A tyrosine on a β-strand of small ribosomal subunit protein uS19 lay where both chains of a designed antibody Fv met their target, with nonpolar side chains and a lysine-rich stretch nearby.

The target sequence: MPRSVKKGPFYDNHLLVKVLKQKDLKNKKVIKTWSRRSTILPQFRGNTFAVYNGRVHIPVYINEDMVGHKLGEFSPTRTYRGHDKKDKKIQKK

The starting binder: VH: EVQLVQSGAEVKKPGESLKISCKGSGYDFDNYIIGWVRQMPGKGLEWMGIINEAIDFLRYSPSFQGQVTISADKSITTAYLQWSSLKASDTAMYYCARTSINEHPGVIDLWGQGTLVTVSS VL: DIVMTQTPLSSPVTLGQPASISCRSSQSLLDKFYPTQLSWLQQRPGQPPRLLIYEVSNRFSGVPDRFSGSGAGTDFTLKISRVEAEDVGVYYCMQGKQYPYTFGGGTKVEIK

Structure prediction before any mutation:
């Protein structure tokens, strides 16, 4: 699989298709995804993505301020109990 | 009507198993996390764990990891809390509660009526 | 885990007078992308908890306007402007920022 297809302002087209299919729904269905590299598009606002972090899918509700960020930024790949997480638990969490 | 309805009170002996239920109705079950909250007699509230089966999401609070099993069956909009071997110290009120995974994440807007579990010889 | 500390543990109040309950978190609840996920719950005697205030200051549907919430960061306050008999119960703060969600130890409000 060419790495260049997943670089830069990248998104998996299937995510946009799923978002568009439910754009008019009041109660949108959660979109389960493994695509951590996808850029959050303006159309994604108001949707919830369950983003895989290597162990579980983390639910991420998309608001305006998240547009332009990557989905994976909101589903950290290291668990709270990883090697460096003890220091983060004391200081940041 | 939007509601969480729990199974009835239980009187059990130490060492017995138990599975209690929480049925959600009147809303889209898949759009909410269901959690279990313990309240020991005369004490405060403690999160035990949270689940959304539709996205394979399950988290236990550390003190309850390995002590109980939380599961759900989304086809009947029901969450479960289960013990393989009850102890007298499991005597408590158990609530289910929901939080949205859409807007207002982490907010509990609905509670079940509670299930009193009494474990005594 | 984020520790939530409530004071006072007990708040006896004369009917019609105000009550104020404090909640402090062990770390900031400020979030870059979401409103601060701090809730206040009320548990009347013999009843399940119910939501009063969400996201620091928003009253939930059906909650009287004598209840108000305020605060930021690590320090939060629930106020009851005029305590009524029906306000007797235990009040809890709760953070919803990170798993596991955690409750304060509770504050018992009672009429003296």
């Amino acid at each position: 699989m060419p790495r260049s297809v997943k670089k830069g302002p990248f998104y998996d087209n299937h995510l946009l298709v799923k978002v568009l299919k439910q754009k008019d729904l009041k109660n949108k269905k959660v979109i389960k995804t493994w695509s951590r590299r996808s850029t959050i598009l303006p159309q994604f606002r108001g949707n919830t993505f369950a983003v895989y972090n290597g162990r579980v899918h983390i639910p991420v509700y998309i608001n305006e301020d998240m547009v332009g960020h990557k989905l994976g930024e909101f589903s950290p790949t290291r668990t709270y109990r990883g090697h460096d997480k003890k220091d983060k638990k004391i200081q940041k969490k | 009507e939007v509601q969480l309805v729990q199974s009835g009170a239980e009187v059990k002996k130490p060492g017995e198993s138990l599975k209690i239920s929480c049925k959600g109705s009147g809303y889209d079950f898949d759009n909410y996390i269901i959690g279990w909250v313990r309240q020991m007699p005369g004490k405060g509230l403690e999160w035990m764990g949270i689940i959304n089966e539709a996205i394979d999401f399950l988290r236990y609070s550390p003190s309850f990891q390995g002590q109980v099993t939380i599961s759900a069956d989304k086809s009947i909009t029901t969450a479960y809390l289960q013990w393989s071997s009850l102890k007298a110290s499991d005597t408590a009120m158990y609530y289910c509660a929901r939080t949205s995974i859409n807007e207002h994440p982490g907010v509990i807007d609905l509670w079940g009526q509670g299930t009193l579990v009494t474990v005594s010889s | 885990d984020i520790v939530m500390t409530q004071t006072p543990l007990s708040s006896p109040v004369t009917l019609g007078q105000p009550a104020s309950i404090s909640c402090r978190s062990s770390q900031s609840l400020l979030d870059k992308f979401y409103p601060t996920q701090l809730s206040w719950l009320q548990q009347r005697p013999g009843q399940p908890p119910r939501l009063l205030i969400y996201e620091v200051s928003n009253r939930f549907s059906g909650v009287p306007d004598r209840f108000s919430g305020s605060g930021a960061g690590t320090d939060f306050t629930l106020k009851i402007s005029r305590v009524e008999a029906e306000d007797v119960g235990v009040y809890y703060c709760m953070q919803g920022k990170q798993y596991p969600y955690t409750f304060g130890g509770g504050t018992k409000v009672e009429i003296k």

Every structure and binding effect described here came from computation, not experiment. Binder residues are marked HC (heavy chain) or LC (light chain), unmarked residues belong to the target, and numbering runs sequentially along each chain.

The first variant, HC N102H, replaced a CDR-H3 asparagine that hydrogen-bonded to Thr48 and lay against Tyr61. Compared with the starting design, the predicted advantage went to the variant, which became the running best. Histidine kept both contacts, reached Val30 and bonded to the Lys28 backbone, its ring probably adding surface without sacrificing polarity.

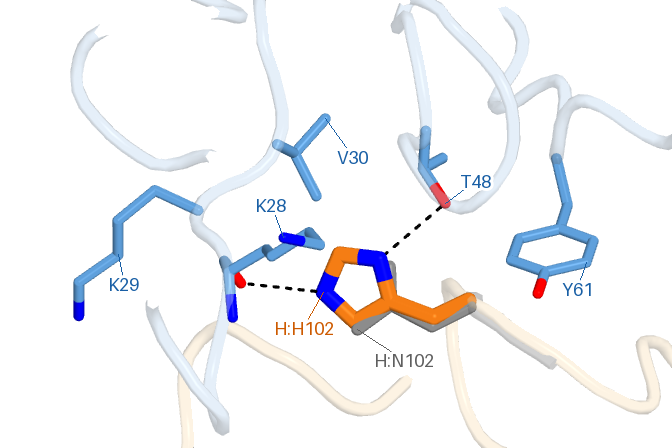
HC N102H beside Lys28, Val30, Thr48 and Tyr61, with the old side chain gray, the new one orange and target residues blue. Each close-up shows one of several predicted models, with close polar atoms joined by dashes; the discussion ignores those that don't recur across predictions.

HC D28W and HC N31V altered CDR-H1, where the aspartate no longer held its initial salt bridge to Lys29 and the asparagine bonded to the Lys28 backbone. The pair was flagged for a large predicted loss of affinity. The binder shifted, with tryptophan against Asn27 and valine only grazing Lys28 and Val30. Valine's inability to form a side-chain hydrogen bond may have contributed.

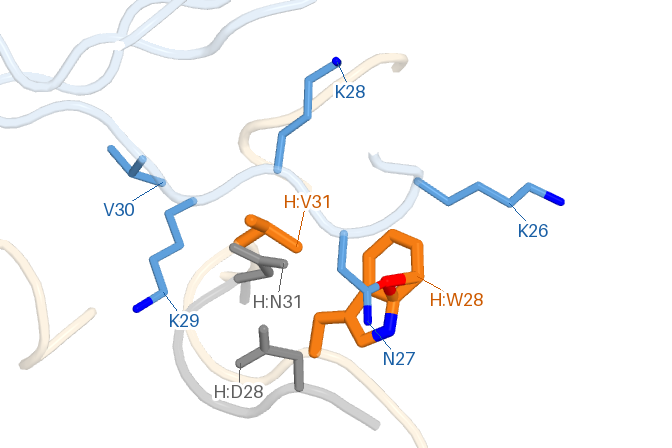
HC D28W and HC N31V along the target from Lys26 to Val30.

HC D56S removed the CDR-H2 carboxylate paired with Lys32, while LC P35Q replaced a CDR-L1 proline with no lasting target contact. Their computed effect was to lower affinity sharply. No reliable binding arrangement emerged, so the lost charge pair and a loosened light-chain loop both remained possible causes.

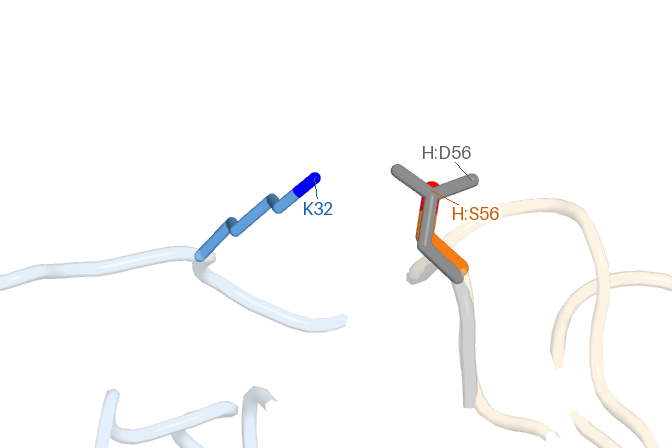
HC D56S near Lys32, overlaid on the earlier pose.

HC H102V and HC E103L replaced the new histidine, with its bonds to Thr48 and Lys28, and a glutamate resting on Tyr61. Swapping them in was predicted to leave a much weaker binder. In a shifted pose, valine only brushed the histidine's partners and leucine made no stable contact, although HC Pro105 met Tyr61. Nonpolar side chains apparently could not make up for the hydrogen bonds.

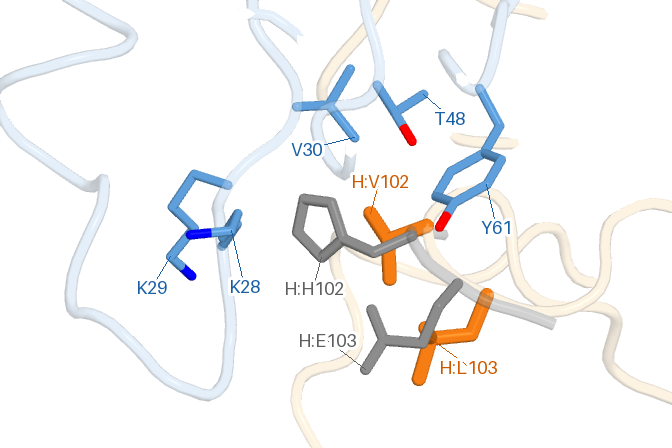
HC H102V and HC E103L near Lys28, Val30, Thr48 and Tyr61.

LC F33M changed a CDR-L1 phenylalanine that nestled against Asp65, Met66, His69 and Phe74 while its backbone bonded to Asn63. With methionine in place, the binder was expected to hold the target far more loosely. The same partners remained, so the contacts did not explain the loss; a flexible chain may have fitted less well than a flat ring.

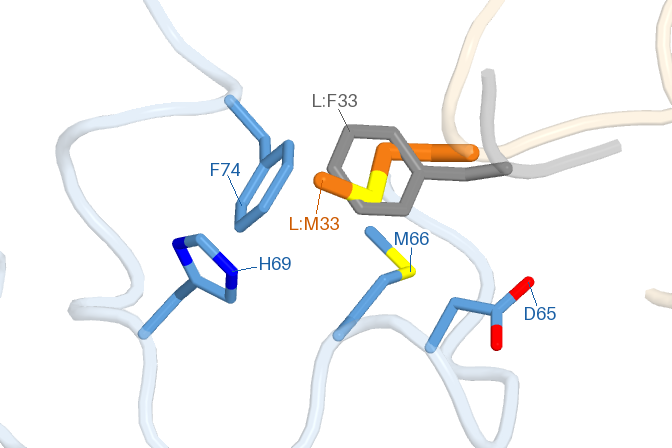
LC F33M among Asp65, Met66, His69 and Phe74.

HC L58F in CDR-H2 and HC T99V in CDR-H3 changed residues that had no persistent hold on the target. Against the running best, predicted binding favored the variant, and both changes were carried forward. Phenylalanine settled on Val56, while valine still lacked a partner. The pose shifted, bringing HC Phe57 against His57 and giving HC Asn31 a bond to the Val30 backbone. Added nonpolar packing was a plausible cause, though neither change was tested alone.

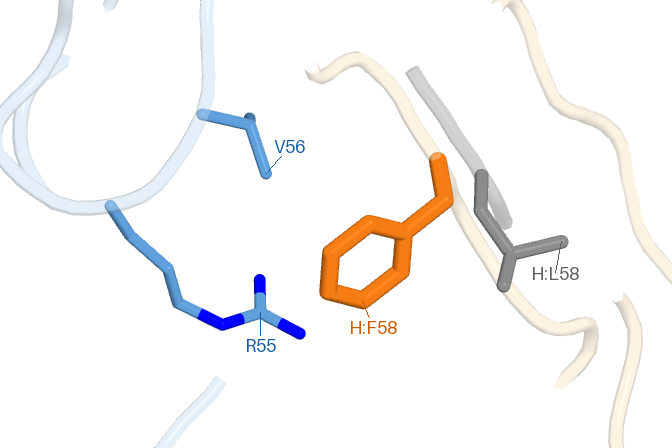
HC L58F beside Arg55 and Val56.

HC I55N replaced a CDR-H2 isoleucine covering Val30, Ala50 and Pro59, and HC H102W replaced the histidine bonded to Thr48. The calculation signaled a steep drop in affinity and gave no trustworthy pose. An amide may have suited the nonpolar patch poorly, or tryptophan may have been too bulky beside Thr48.

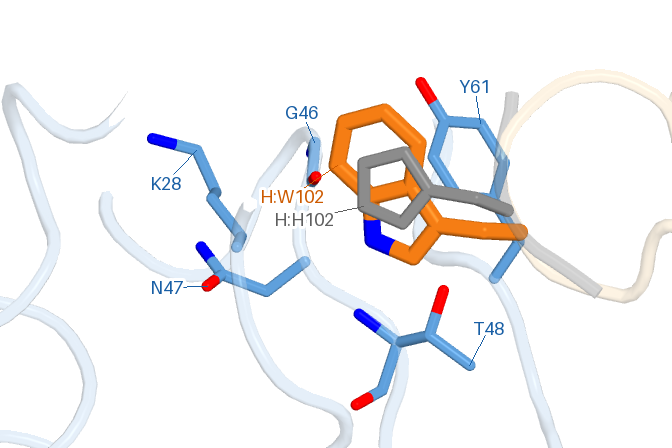
HC H102W near Lys28, Thr48 and Tyr61, superimposed on the earlier pose.

HC D56Y and HC H102A exchanged the side chains bonded to Lys32 and Thr48; the aspartate also shared a backbone hydrogen bond with His57. Together they greatly lowered predicted affinity. The binder could not be placed with confidence, perhaps because tyrosine lacked the charge and alanine the hydrogen-bonding group.

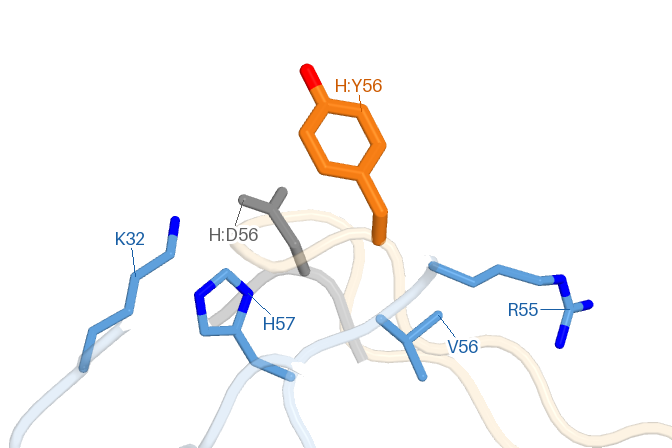
HC D56Y near Lys32, Val56 and His57, laid over the earlier pose.

HC N31I replaced the amide bonded to the Lys28 and Val30 backbone, and LC F33L replaced the ring beside Met66 and Phe74. Introducing both left a far weaker binder in the prediction, with no dependable pose. Isoleucine could not reproduce the amide's bonds, and leucine probably covered less of the ring's patch.

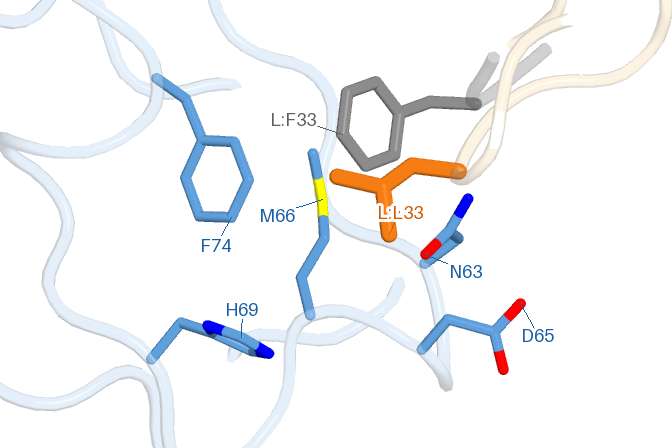
LC F33L with Asn63, Asp65, Met66, His69 and Phe74.

HC F58V, combined with LC F33L, removed the rings lying on Val56 and on the Met66 patch. Once these changes were made, modelled binding was much looser. The geometry was uncertain, but smaller side chains may have left both surfaces underfilled.

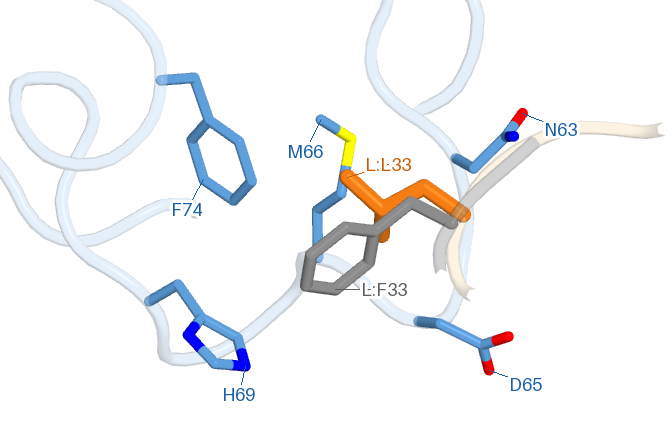
LC F33L near Met66, His69 and Phe74, placed on the earlier pose.

HC A54Y enlarged a CDR-H2 alanine with no regular partner, while LC F33Q put an amide where the ring met Met66 and Phe74. The predicted advantage lay with the running best, by a wide margin. Without a credible pose, lost aromatic packing could not be distinguished from crowding by tyrosine.

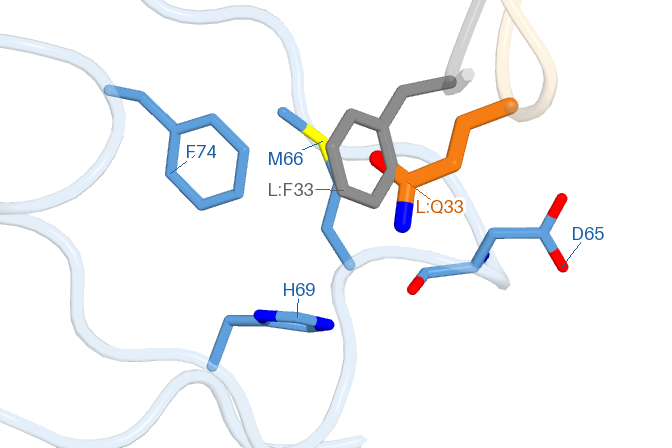
LC F33Q near Asp65, Met66, His69 and Phe74, overlaid on the earlier pose.

HC P105G removed the CDR-H3 proline ring that leaned on Tyr61. It was flagged for a predicted loss of affinity. Glycine had no lasting contact with the target and probably also made the loop more flexible.

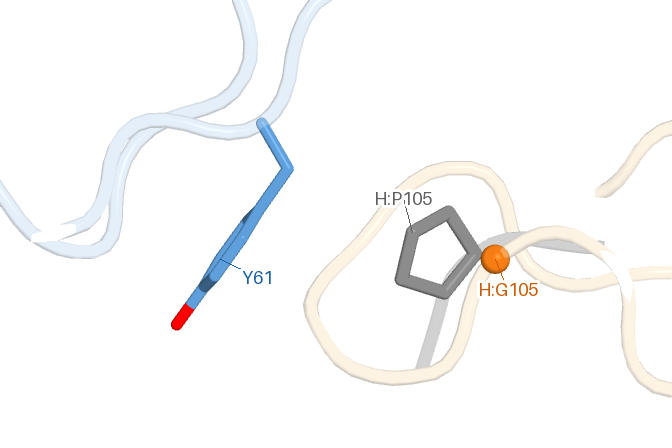
HC P105G beside Tyr61.

HC F57M replaced a ring spanning His57, Ile58 and Pro59. It came with HC I101H, at a CDR-H3 isoleucine that touched Val30 and Pro59 and bonded through its backbone to Thr48. Their effect was a large fall in computed affinity, and no convincing pose was found. Both changes may have disturbed the nonpolar packing around Pro59.

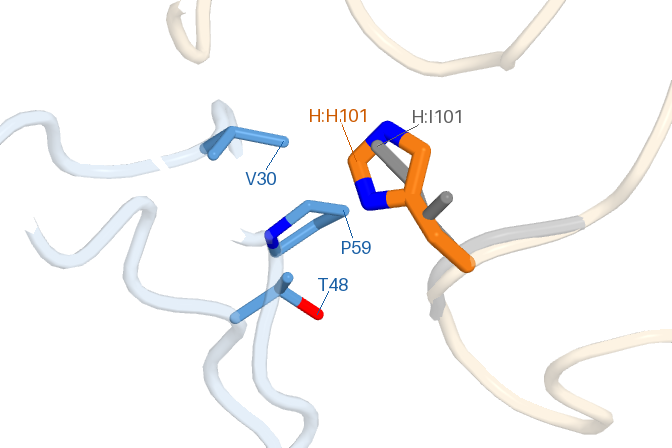
HC I101H near Val30, Thr48 and Pro59, superimposed on the earlier pose.

HC A54W and LC F33R again changed the unengaged alanine and the ring on the Met66 patch. Swapping them in was expected to give a weaker binder. Arginine kept Asn63, Met66 and Phe74 but lost Asp65 and His69. In a shifted pose, tryptophan lay on Lys29 and Val30, and Lys29 also gained a salt bridge from HC Asp30 and contact with HC Asn31. These additions apparently failed to offset the missing ring and possible repulsion as HC Arg59 approached Arg78.

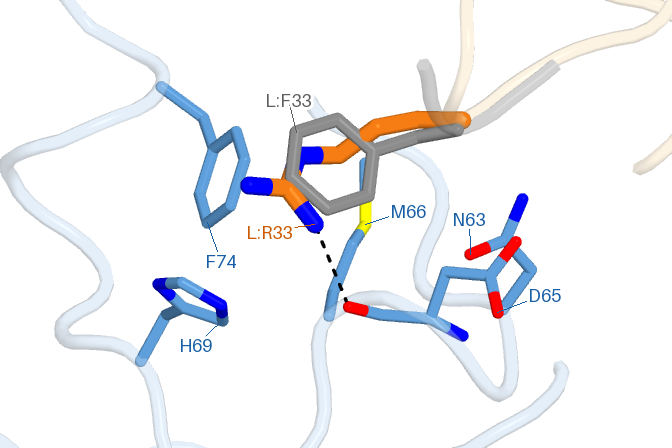
LC F33R with Asn63, Asp65, Met66, His69 and Phe74.

LC F33L was then made alone, at the ring touching Asp65, Met66, His69 and Phe74. With leucine installed, the binder was predicted to bind more loosely. The backbone bond to Asn63 survived, but Asp65 and His69 slipped out of reach, suggesting incomplete coverage. Because this loss was milder than in the paired variants, HC N31I and HC F58V had probably done harm of their own.

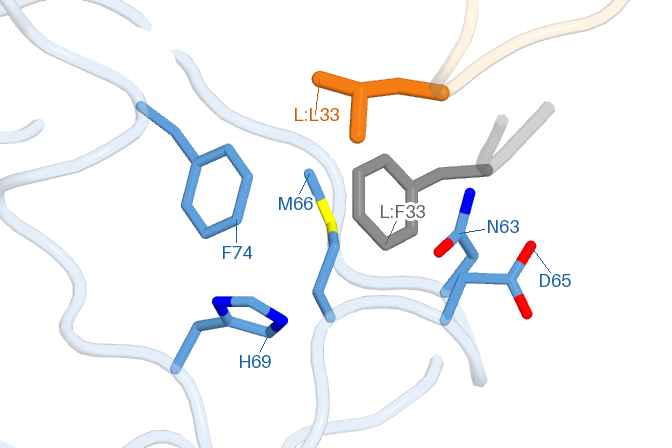
LC F33L beside Asp65, Met66, His69 and Phe74.

HC I33N replaced a CDR-H1 isoleucine that skimmed Pro59, and LC G96S replaced a CDR-L3 glycine with no settled target contact. The computed advantage went to the variant, which became the running best. Asparagine still only skimmed Pro59, serine found no partner, and HC Arg59 moved near the like-charged Arg78, so the contacts left the gain unexplained.

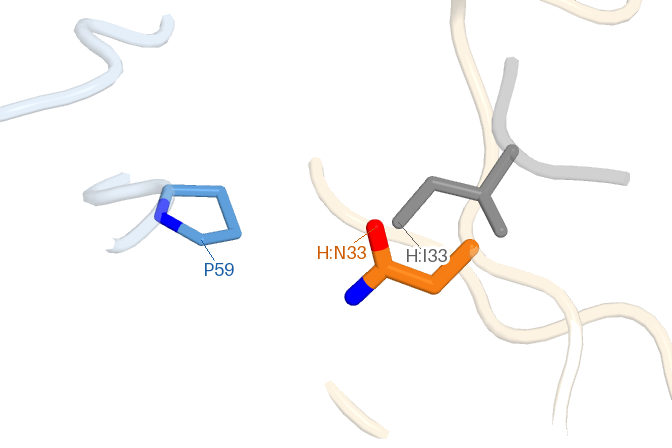
HC I33N beside Pro59.

LC K32Y replaced a CDR-L1 lysine in glancing contact with Asp65. The prediction pointed to a large affinity loss. Tyrosine found no stable partner and the binder shifted, so that HC Asp56 lost its packing against the target's Lys32 and HC Arg59 left Arg78. The binder's lysine may have helped orient the complex through attraction to Asp65.

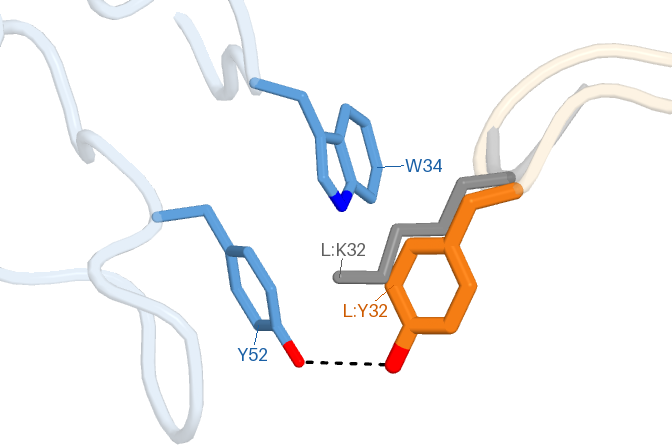
LC K32Y with target Trp34 and Tyr52, the previous binder laid onto the new pose.

The best design overall carried HC I33N, HC L58F, HC T99V, HC N102H and LC G96S. Its interface was modelled with confidence, and its predicted binding was far better than that of the start.

The final binder: VH: EVQLVQSGAEVKKPGESLKISCKGSGYDFDNYNIGWVRQMPGKGLEWMGIINEAIDFFRYSPSFQGQVTISADKSITTAYLQWSSLKASDTAMYYCARVSIHEHPGVIDLWGQGTLVTVSS VL: DIVMTQTPLSSPVTLGQPASISCRSSQSLLDKFYPTQLSWLQQRPGQPPRLLIYEVSNRFSGVPDRFSGSGAGTDFTLKISRVEAEDVGVYYCMQSKQYPYTFGGGTKVEIK

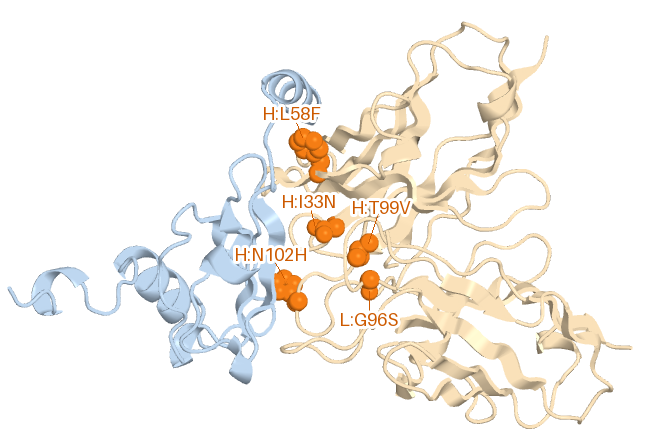
The final complex, with the target pale blue, the binder pale orange and side chains changed from the start as orange spheres.

The predictions favored nonpolar coverage of the target from Val56 to Tyr61, bordered by specific polar contacts. Single changes gave the clearest preferences: histidine over asparagine at HC 102 beside Thr48, proline over glycine at HC 105 on Tyr61, phenylalanine over methionine or leucine at LC 33 on the Met66 patch, and lysine over tyrosine at LC 32. LC Tyr34 also engaged Tyr61 and Met66 but was never varied.

Paired changes suggested, less firmly, isoleucines at HC 55 and HC 101 around Val30 and Pro59, phenylalanines at HC 57 and HC 58, aspartate at HC 56 for Lys32, and asparagine at HC 31 for the target backbone. The predictions argued against trading these polar groups for hydrophobic ones, putting polar groups on the nonpolar patches, or giving up the aromatic rings that lay against the target.